# Editing a nanobody against a YppF-like protein

The starting design is a 125-residue nanobody that sits against a largely helical patch of a YppF-like protein from Bacillaceae, touching it with all three CDR loops and a little framework.

Target sequence: MSVQNLINAFNEVKGRKPATADELLDFVQVNYLRGSLSLYEYQNYFKELHAQGAKKPEYFPHEELKAF

Starting nanobody: DVQLVESGGGLVQPGGSLRLSCAASGFVSSINVMGWFRQAPGKEREFIGAINWRRGLTYYAISERGRFTISRDNSKNTLYLQMNSLRPEDTAVYYCAAEKEPSGILDIEDAMDYWGQGTLVTVSS

Backbone model:
């Protein structure tokens, strides 16, 4: 469900579908940095995108991810 | 409003290092994210990385290979880009940019509210 919403948002922004799950994950990680996604939304998307083939690792420090 | 001024660009040989600075002034307390972009001749501007100003959290674009480090000095309201192991393909105008507050704009470049003038980095033997 939520990954399809990401694909739609990516398409609105970029004018094309994402080429890889890692492109979507990049999109997610940047928007978590900006505070546009909550920690739980970010972690949920990260998990879901890795289930769909994303290979990009966890980019943010462990202590940041435990701040909640 | 926020004003951004980059400095530190110049000519450097391959394998060299360079540190860019971006001094922020004005309503700096309103800054959410500051970041670095670059535009090589004939190419689109590309995102390098950013820092969330209040949280200190950094992110680097997927194409970045660990040669660049973003840091800040809160006492001087200054963002830095440390570039190591420079290559000719790093030749570009480097821009500092800042976002005032989160928006519904999901593209980080489009979300930036303030831009510096750019500083030229030339990597050539």
């Amino acid at each position: 469900m939520s990954v399809q919403n990401l694909i739609n948002a990516f398409n609105e922004v970029k004018g094309r579908k994402p080429a890889t799950a890692d492109e979507l994950l990049d999109f997610v990680q940047v928007n978590y940095l900006r505070g546009s996604l909550s920690l739980y939304e970010y972690q949920n998307y990260f998990k879901e995108l890795h289930a769909q083939g994303a290979k990009k690792p966890e980019y943010f420090p462990h202590e940041e991810l435990k701040a909640f | 409003d926020v004003q951004l001024v980059e400095s530190g660009g110049g000519l450097v040989q391959p394998g060299g290092s360079l540190r860019l600075s971006c001094a922020a002034s004005g309503f700096v307390s309103s800054i959410n994210v500051m970041g670095w972009f670059r535009q090589a001749p004939g190419k689109e501007r590309e995102f390098i990385g950013a820092i969330n100003w209040r949280r200190g959290l950094t992110y680097y674009a997927i194409s970045e290979r660990g040669r660049f480090t973003i840091s800040r000095d809160n006492s001087k309201n200054t963002l830095y880009l440390q570039m190591n192991s420079l290559r000719p393909e790093d030749t570009a105008v480097y821009y500092c940019a800042a976002e005032k507050e989160p928006s519904g704009i999901l593209d980080i470049e489009d979300a930036m509210d303030y831009w510096g003038q750019g500083t030229l980095v030339t990597v050539s033997s």

CDR1 meets the target's Arg34, CDR2 lies across its Leu33 and Phe60, and CDR3 reaches from its Arg34 to its Phe27 and Lys14. Numbering is sequential along each chain, not by an antibody scheme. All structures and outcomes here come from a prediction model, so real binding may differ. Each variant is made from the baseline, the best design so far.

## Leu106Phe

What happens when an aromatic ring replaces this CDR3 leucine? The modelled interaction gets stronger, and Leu106Phe enters the baseline.

Position 106 keeps its backbone hydrogen bond to the target's Asn31 but stops resting against target Phe27, which the binder's Ile105 now covers. Ile105 gives up its backbone bond to target Arg34, while neighbouring Gly104 gains bonds to target Arg34 and Ser36. The benefit may come from the loop resettling.

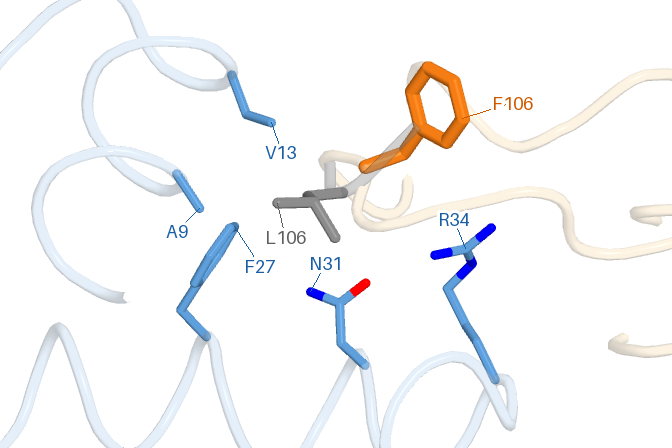
Leu106Phe near target Phe27 and Asn31, with the old side chain gray, the new one orange and target residues blue. The close-ups each come from a single predicted structure, whose polar contacts are dashed; the text counts only contacts that most of the models share.

## Glu99Gln/Ile105Tyr

How does CDR3 take an amide at 99 and a tyrosine at 105? By the model, this variant is far less likely to bind.

Glu99 forms a salt bridge with target Arg34 in the baseline, and Ile105 nestles against target Phe27, Asn31 and Leu37. The variant cannot be placed reliably. Lost charge or added bulk could each be responsible.

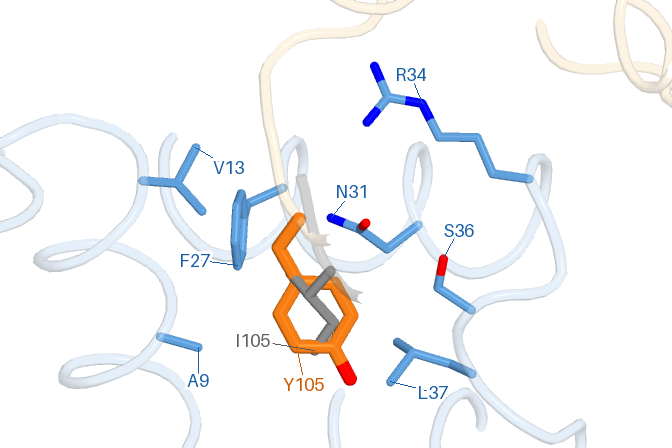
Ile105Tyr with target Phe27, Asn31 and Leu37.

## Leu57Tyr/Gly104Asp

What about tyrosine in CDR2 together with aspartate in CDR3? The result is expected to be a much weaker binder.

Leu57 ordinarily lies against target Tyr32, Leu33, Phe60 and Glu64, while Gly104 bonds through its backbone to target Arg34 and Ser36. No convincing arrangement emerges after the edits. Either larger side chain might crowd the interface.

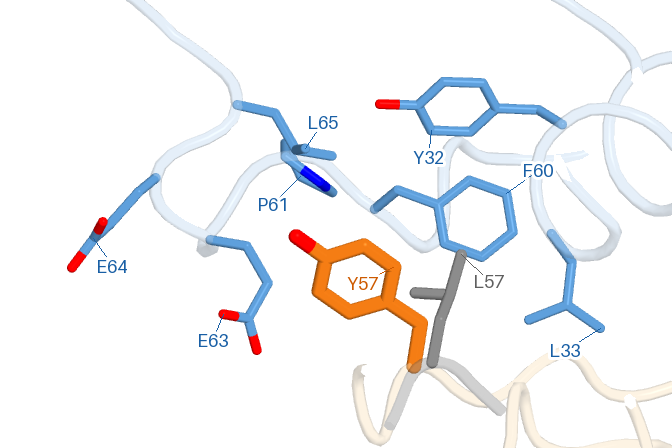
Leu57Tyr among target Tyr32, Leu33, Phe60 and Glu64.

## Tyr59Trp/Pro102Val

What follows from a larger ring in CDR2 and valine for proline in CDR3? The model finds this pair more likely to bind, and both edits are carried forward.

The binder's Tyr59 hydrogen bonds to target Asp26 and Lys56. Tryptophan trades those bonds for one to target Gln29 and spreads across the target's Asp26, Gln29, Val30, Leu33, Tyr59 and Phe60, a partly hydrophobic surface suited to a broad ring. Val102 settles against target Ser36, which proline only grazes.

Elsewhere, Gly104 loses its bond to target Ser36, and the binder's Ala111 eases off target Arg34. Better packing may outweigh these losses, but neither edit can be credited alone.

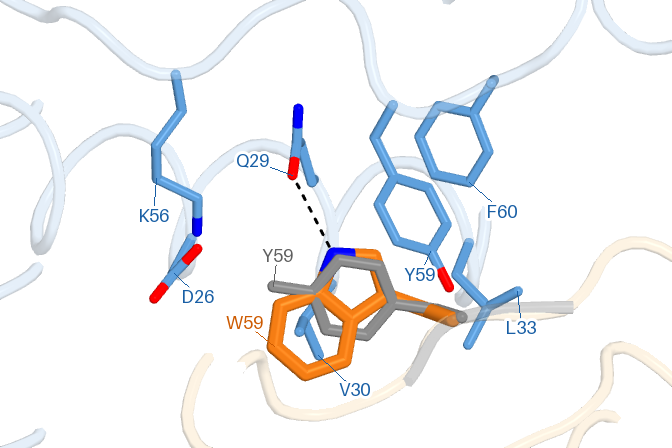
Tyr59Trp with the target's Asp26, Gln29, Val30, Tyr59 and Phe60.

## Glu99Gln

What does neutralising this CDR3 glutamate do by itself? The modelled interaction gets far weaker.

Glutamine is about the same size but cannot form the salt bridge to target Arg34, and the nanobody no longer finds a dependable position. That points to the charge itself, whose loss could also suffice to explain Glu99Gln/Ile105Tyr.

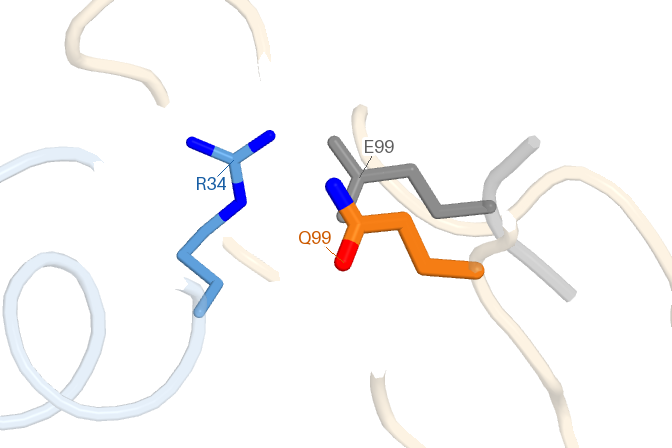
Glu99Gln beside target Arg34.

## Asn32Ile

How does isoleucine fare in place of this CDR1 asparagine? Binding becomes much less likely, by the model.

Asn32 hydrogen bonds to the backbone of target Arg34. An isoleucine side chain has no polar group to do that, which may be why no credible complex is predicted.

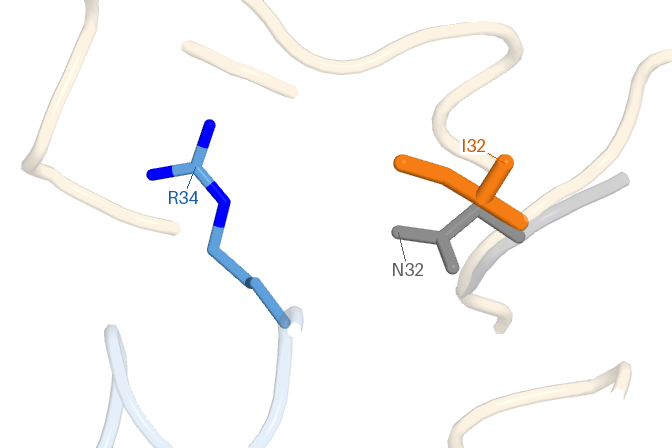
Asn32Ile next to target Arg34.

## Trp59Ile

What if the CDR2 tryptophan becomes a branched hydrophobic residue? A far weaker binder is expected.

Trp59 covers the patch around target Val30 and Phe60 and hydrogen bonds to target Gln29. With isoleucine, the placement is uncertain. Hydrophobicity alone seems insufficient, since tyrosine and tryptophan both offer a flat ring and a polar group.

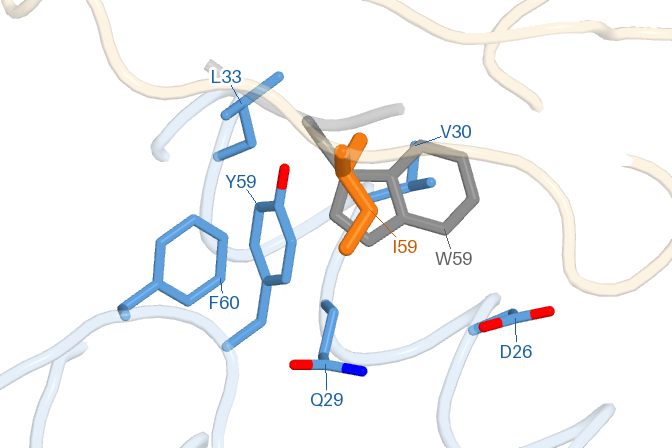
Trp59Ile facing target Gln29, Val30, Leu33 and Phe60.

## Ile108Val

What is the effect of trimming one carbon from this CDR3 side chain? The modelled interaction weakens sharply.

Ile108 presses against target Val30 and Arg34, whereas valine makes no consistent contact. The bond from Trp59 to target Gln29 also disappears. Isoleucine's extra reach probably helps seat the nanobody.

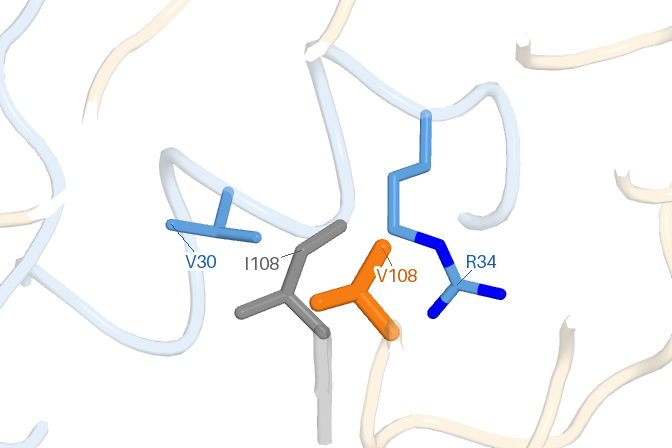
Ile108Val with target Val30 and Arg34.

## Ala111Asp

How does an acid behave further along CDR3? The model rates it far less likely to bind.

Ala111 just brushes target Arg34. Aspartate forms no salt bridge with that arginine, or any lasting target contact, and Trp59 again loses its bond to target Gln29. An unpaired charge might disturb the loop, though the contacts leave the cause open.

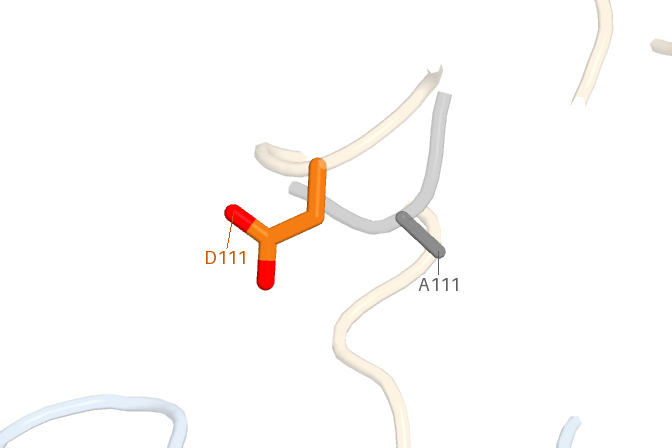
Ala111Asp, with the old binder laid onto the new pose and no target residue near enough to draw.

## Asn32Glu/Asp110Lys

What comes of adding a charge in CDR1 while reversing one in CDR3? This combination is predicted to bind much more weakly.

In the baseline, Asn32 bonds to the backbone of target Arg34, and Asp110 only skims target Val13. The variant has no trustworthy docking position. Disrupting the Asn32 bond would fit the Asn32Ile result, but the lysine may contribute.

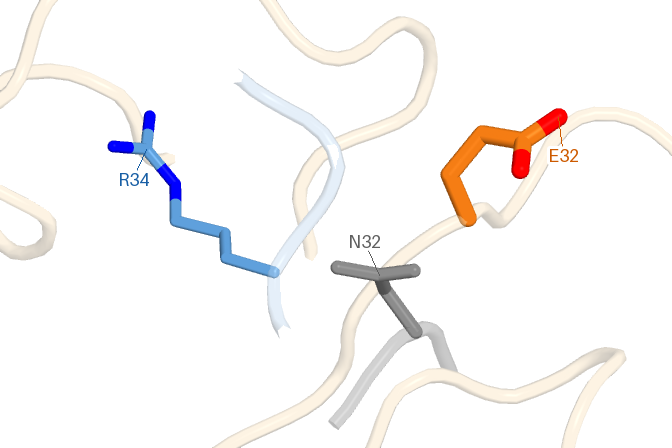
Asn32Glu alongside target Arg34.

## Val33Phe

What does a ring do in place of this CDR1 valine? It makes the modelled interaction much weaker.

Valine leans on target Arg34, and phenylalanine touches both that residue and target Leu33. The added contact does not explain the drop, though fitting the ring may strain its surroundings.

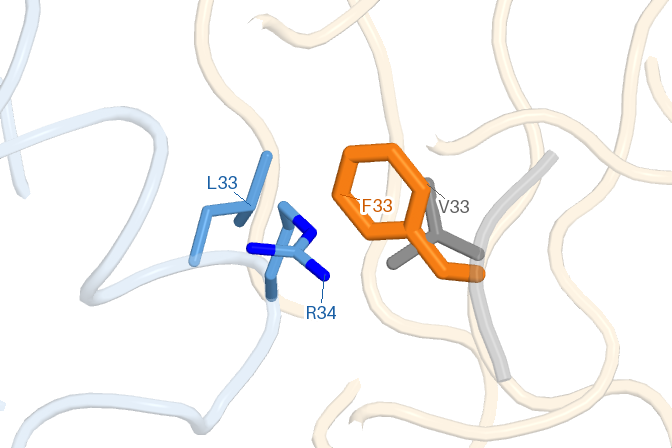
Val33Phe with target Leu33 and Arg34.

## Val33Glu

And glutamate at the same position? By the model, binding is far less likely.

An acid might seem a natural partner for target Arg34, yet valine's packing gives way to no well-defined complex. Together with Val33Phe, this suggests a preference for a small nonpolar side chain.

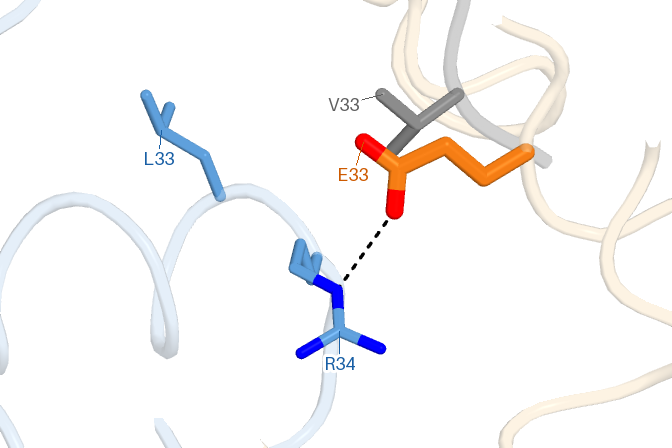
Val33Glu near target Leu33 and Arg34.

## Val102Trp

How does CDR3 respond to tryptophan at 102? The variant is expected to be a far weaker binder.

Both side chains rest on target Ser36, while the binder's Asp107 loses its packing against target Val13. The bulky ring may shift the loop, but so small a contact change hardly accounts for the result.

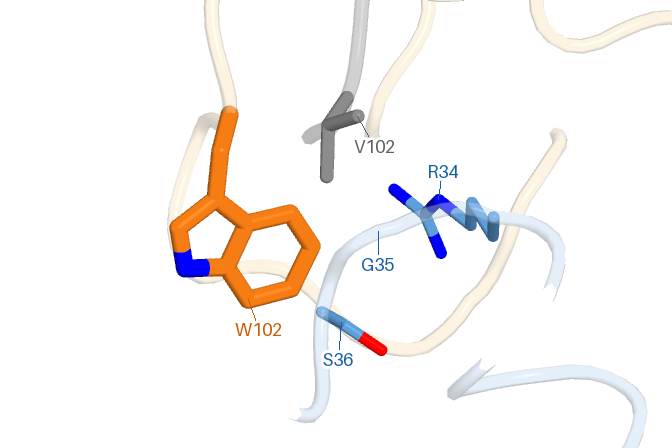
Val102Trp beside target Arg34, Gly35 and Ser36.

## Arg55Val/Glu99Trp

What if charged residues in CDR2 and CDR3 both turn hydrophobic? The modelled interaction becomes far weaker.

In this baseline, Arg55 lies against target Phe68 and Glu99 pairs with target Arg34. The model cannot settle on a placement for the variant. Given Glu99Gln, the missing salt bridge is a plausible cause, although it is not isolated here.

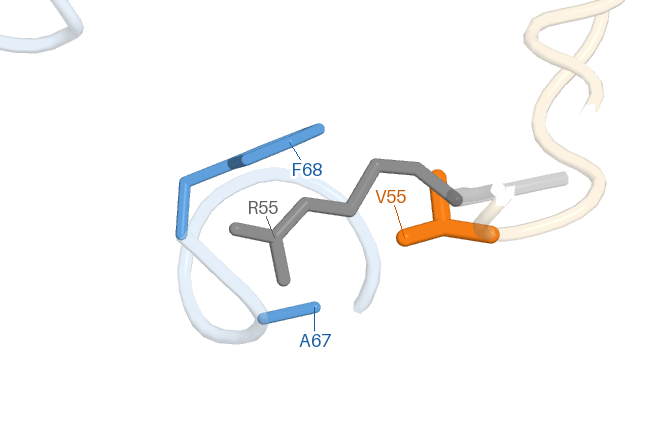
Arg55Val near target Ala67 and Phe68, with the variant laid onto the earlier design's pose.

## Asn52Val/Arg55Gln

Where do valine and glutamine in CDR2 leave the design? It is much less likely to bind, according to the model.

Asn52 touches target Leu33 and hydrogen bonds to its backbone, while Arg55 meets target Phe68. The variant's position is too uncertain to assign contacts. Valine cannot supply that hydrogen bond, a possible explanation, but the two effects are not separated.

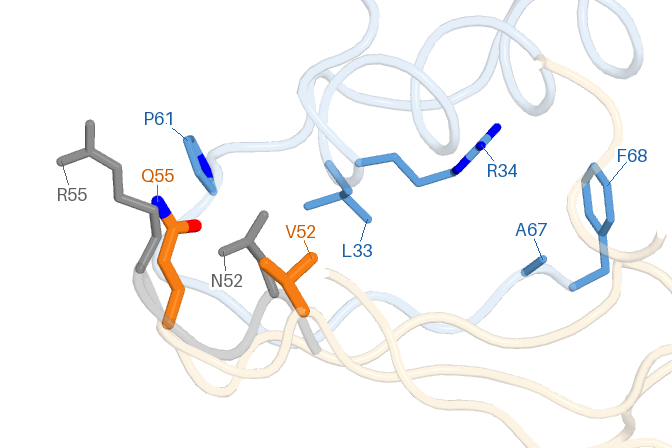
Asn52Val/Arg55Gln with target Leu33, Arg34 and Phe68.

## Phe106Asn

What happens when the CDR3 phenylalanine becomes small and polar? A stronger binder is expected, and Asn106 replaces Phe106 in the baseline.

The backbone bond to target Asn31 persists, as it does with leucine and phenylalanine, and Asp107 stops touching target Val13. These contacts do not explain the gain. Perhaps a polar group is more comfortable where the ring has little to pack against.

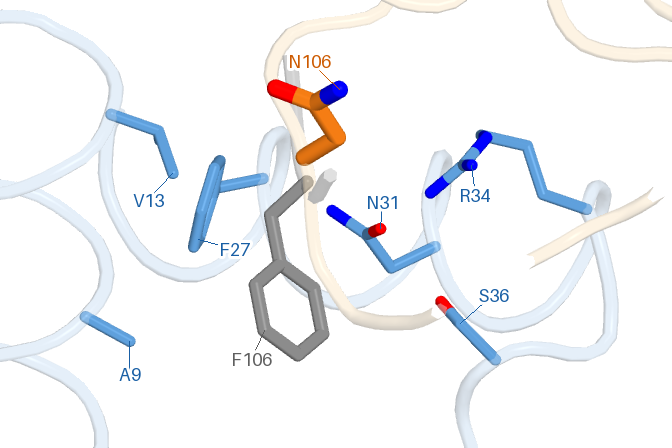
Phe106Asn among target Val13, Phe27 and Asn31.

## Arg55Thr

What does shortening the CDR2 arginine to threonine do? The modelled interaction stays about the same, so the baseline keeps arginine.

Arg55 now forms a salt bridge with target Glu64. Threonine only grazes target Phe68, and Asn52 loses its packing on target Leu33. Arginine's partners shift between baselines, suggesting that its bridge is dispensable.

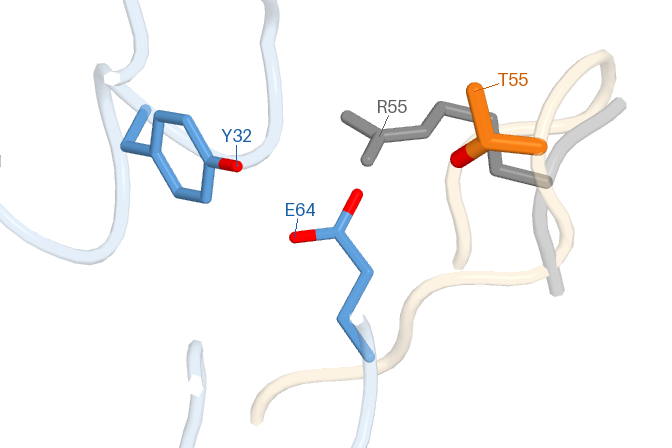
Arg55Thr with target Tyr32 and Glu64.

## The resulting design and what the target wants

The best design carries Tyr59Trp/Pro102Val/Leu106Asn. It is expected to be a far stronger binder than the start, with moderate confidence in its predicted interface.

Final sequence: DVQLVESGGGLVQPGGSLRLSCAASGFVSSINVMGWFRQAPGKEREFIGAINWRRGLTWYAISERGRFTISRDNSKNTLYLQMNSLRPEDTAVYYCAAEKEVSGINDIEDAMDYWGQGTLVTVSS

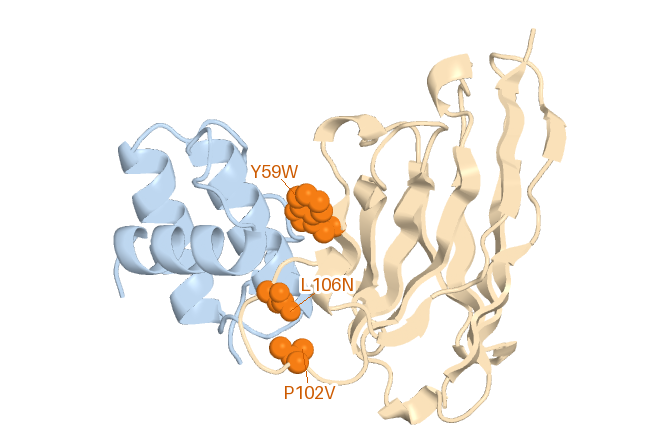
The whole final complex, with the target pale blue, the binder pale orange and the side chains changed by Tyr59Trp/Pro102Val/Leu106Asn as orange spheres.

The predictions favor a binder that closely surrounds the target's Arg34. On the nanobody, that means a negative charge at 99, a hydrogen-bonding asparagine at 32, a compact valine at 33 and isoleucine's full reach at 108. A second anchor is an aromatic residue at binder position 59 that can hydrogen bond while covering the surface around target Gln29, Val30 and Phe60.

The binder's Asn52, Leu57, Gly104 and Ile105 add hydrogen bonds and packing and look worth keeping, though they are tested only in pairs. Position 106 bonds through its backbone and does best with asparagine among the residues tried, 102 favors valine over tryptophan, and 55 tolerates threonine.

The predictions argue against neutralising binder position 99, shrinking 59 or 108, putting large rings at 33 or 102, and adding acids at 33 or 111 merely because the target's arginine is nearby.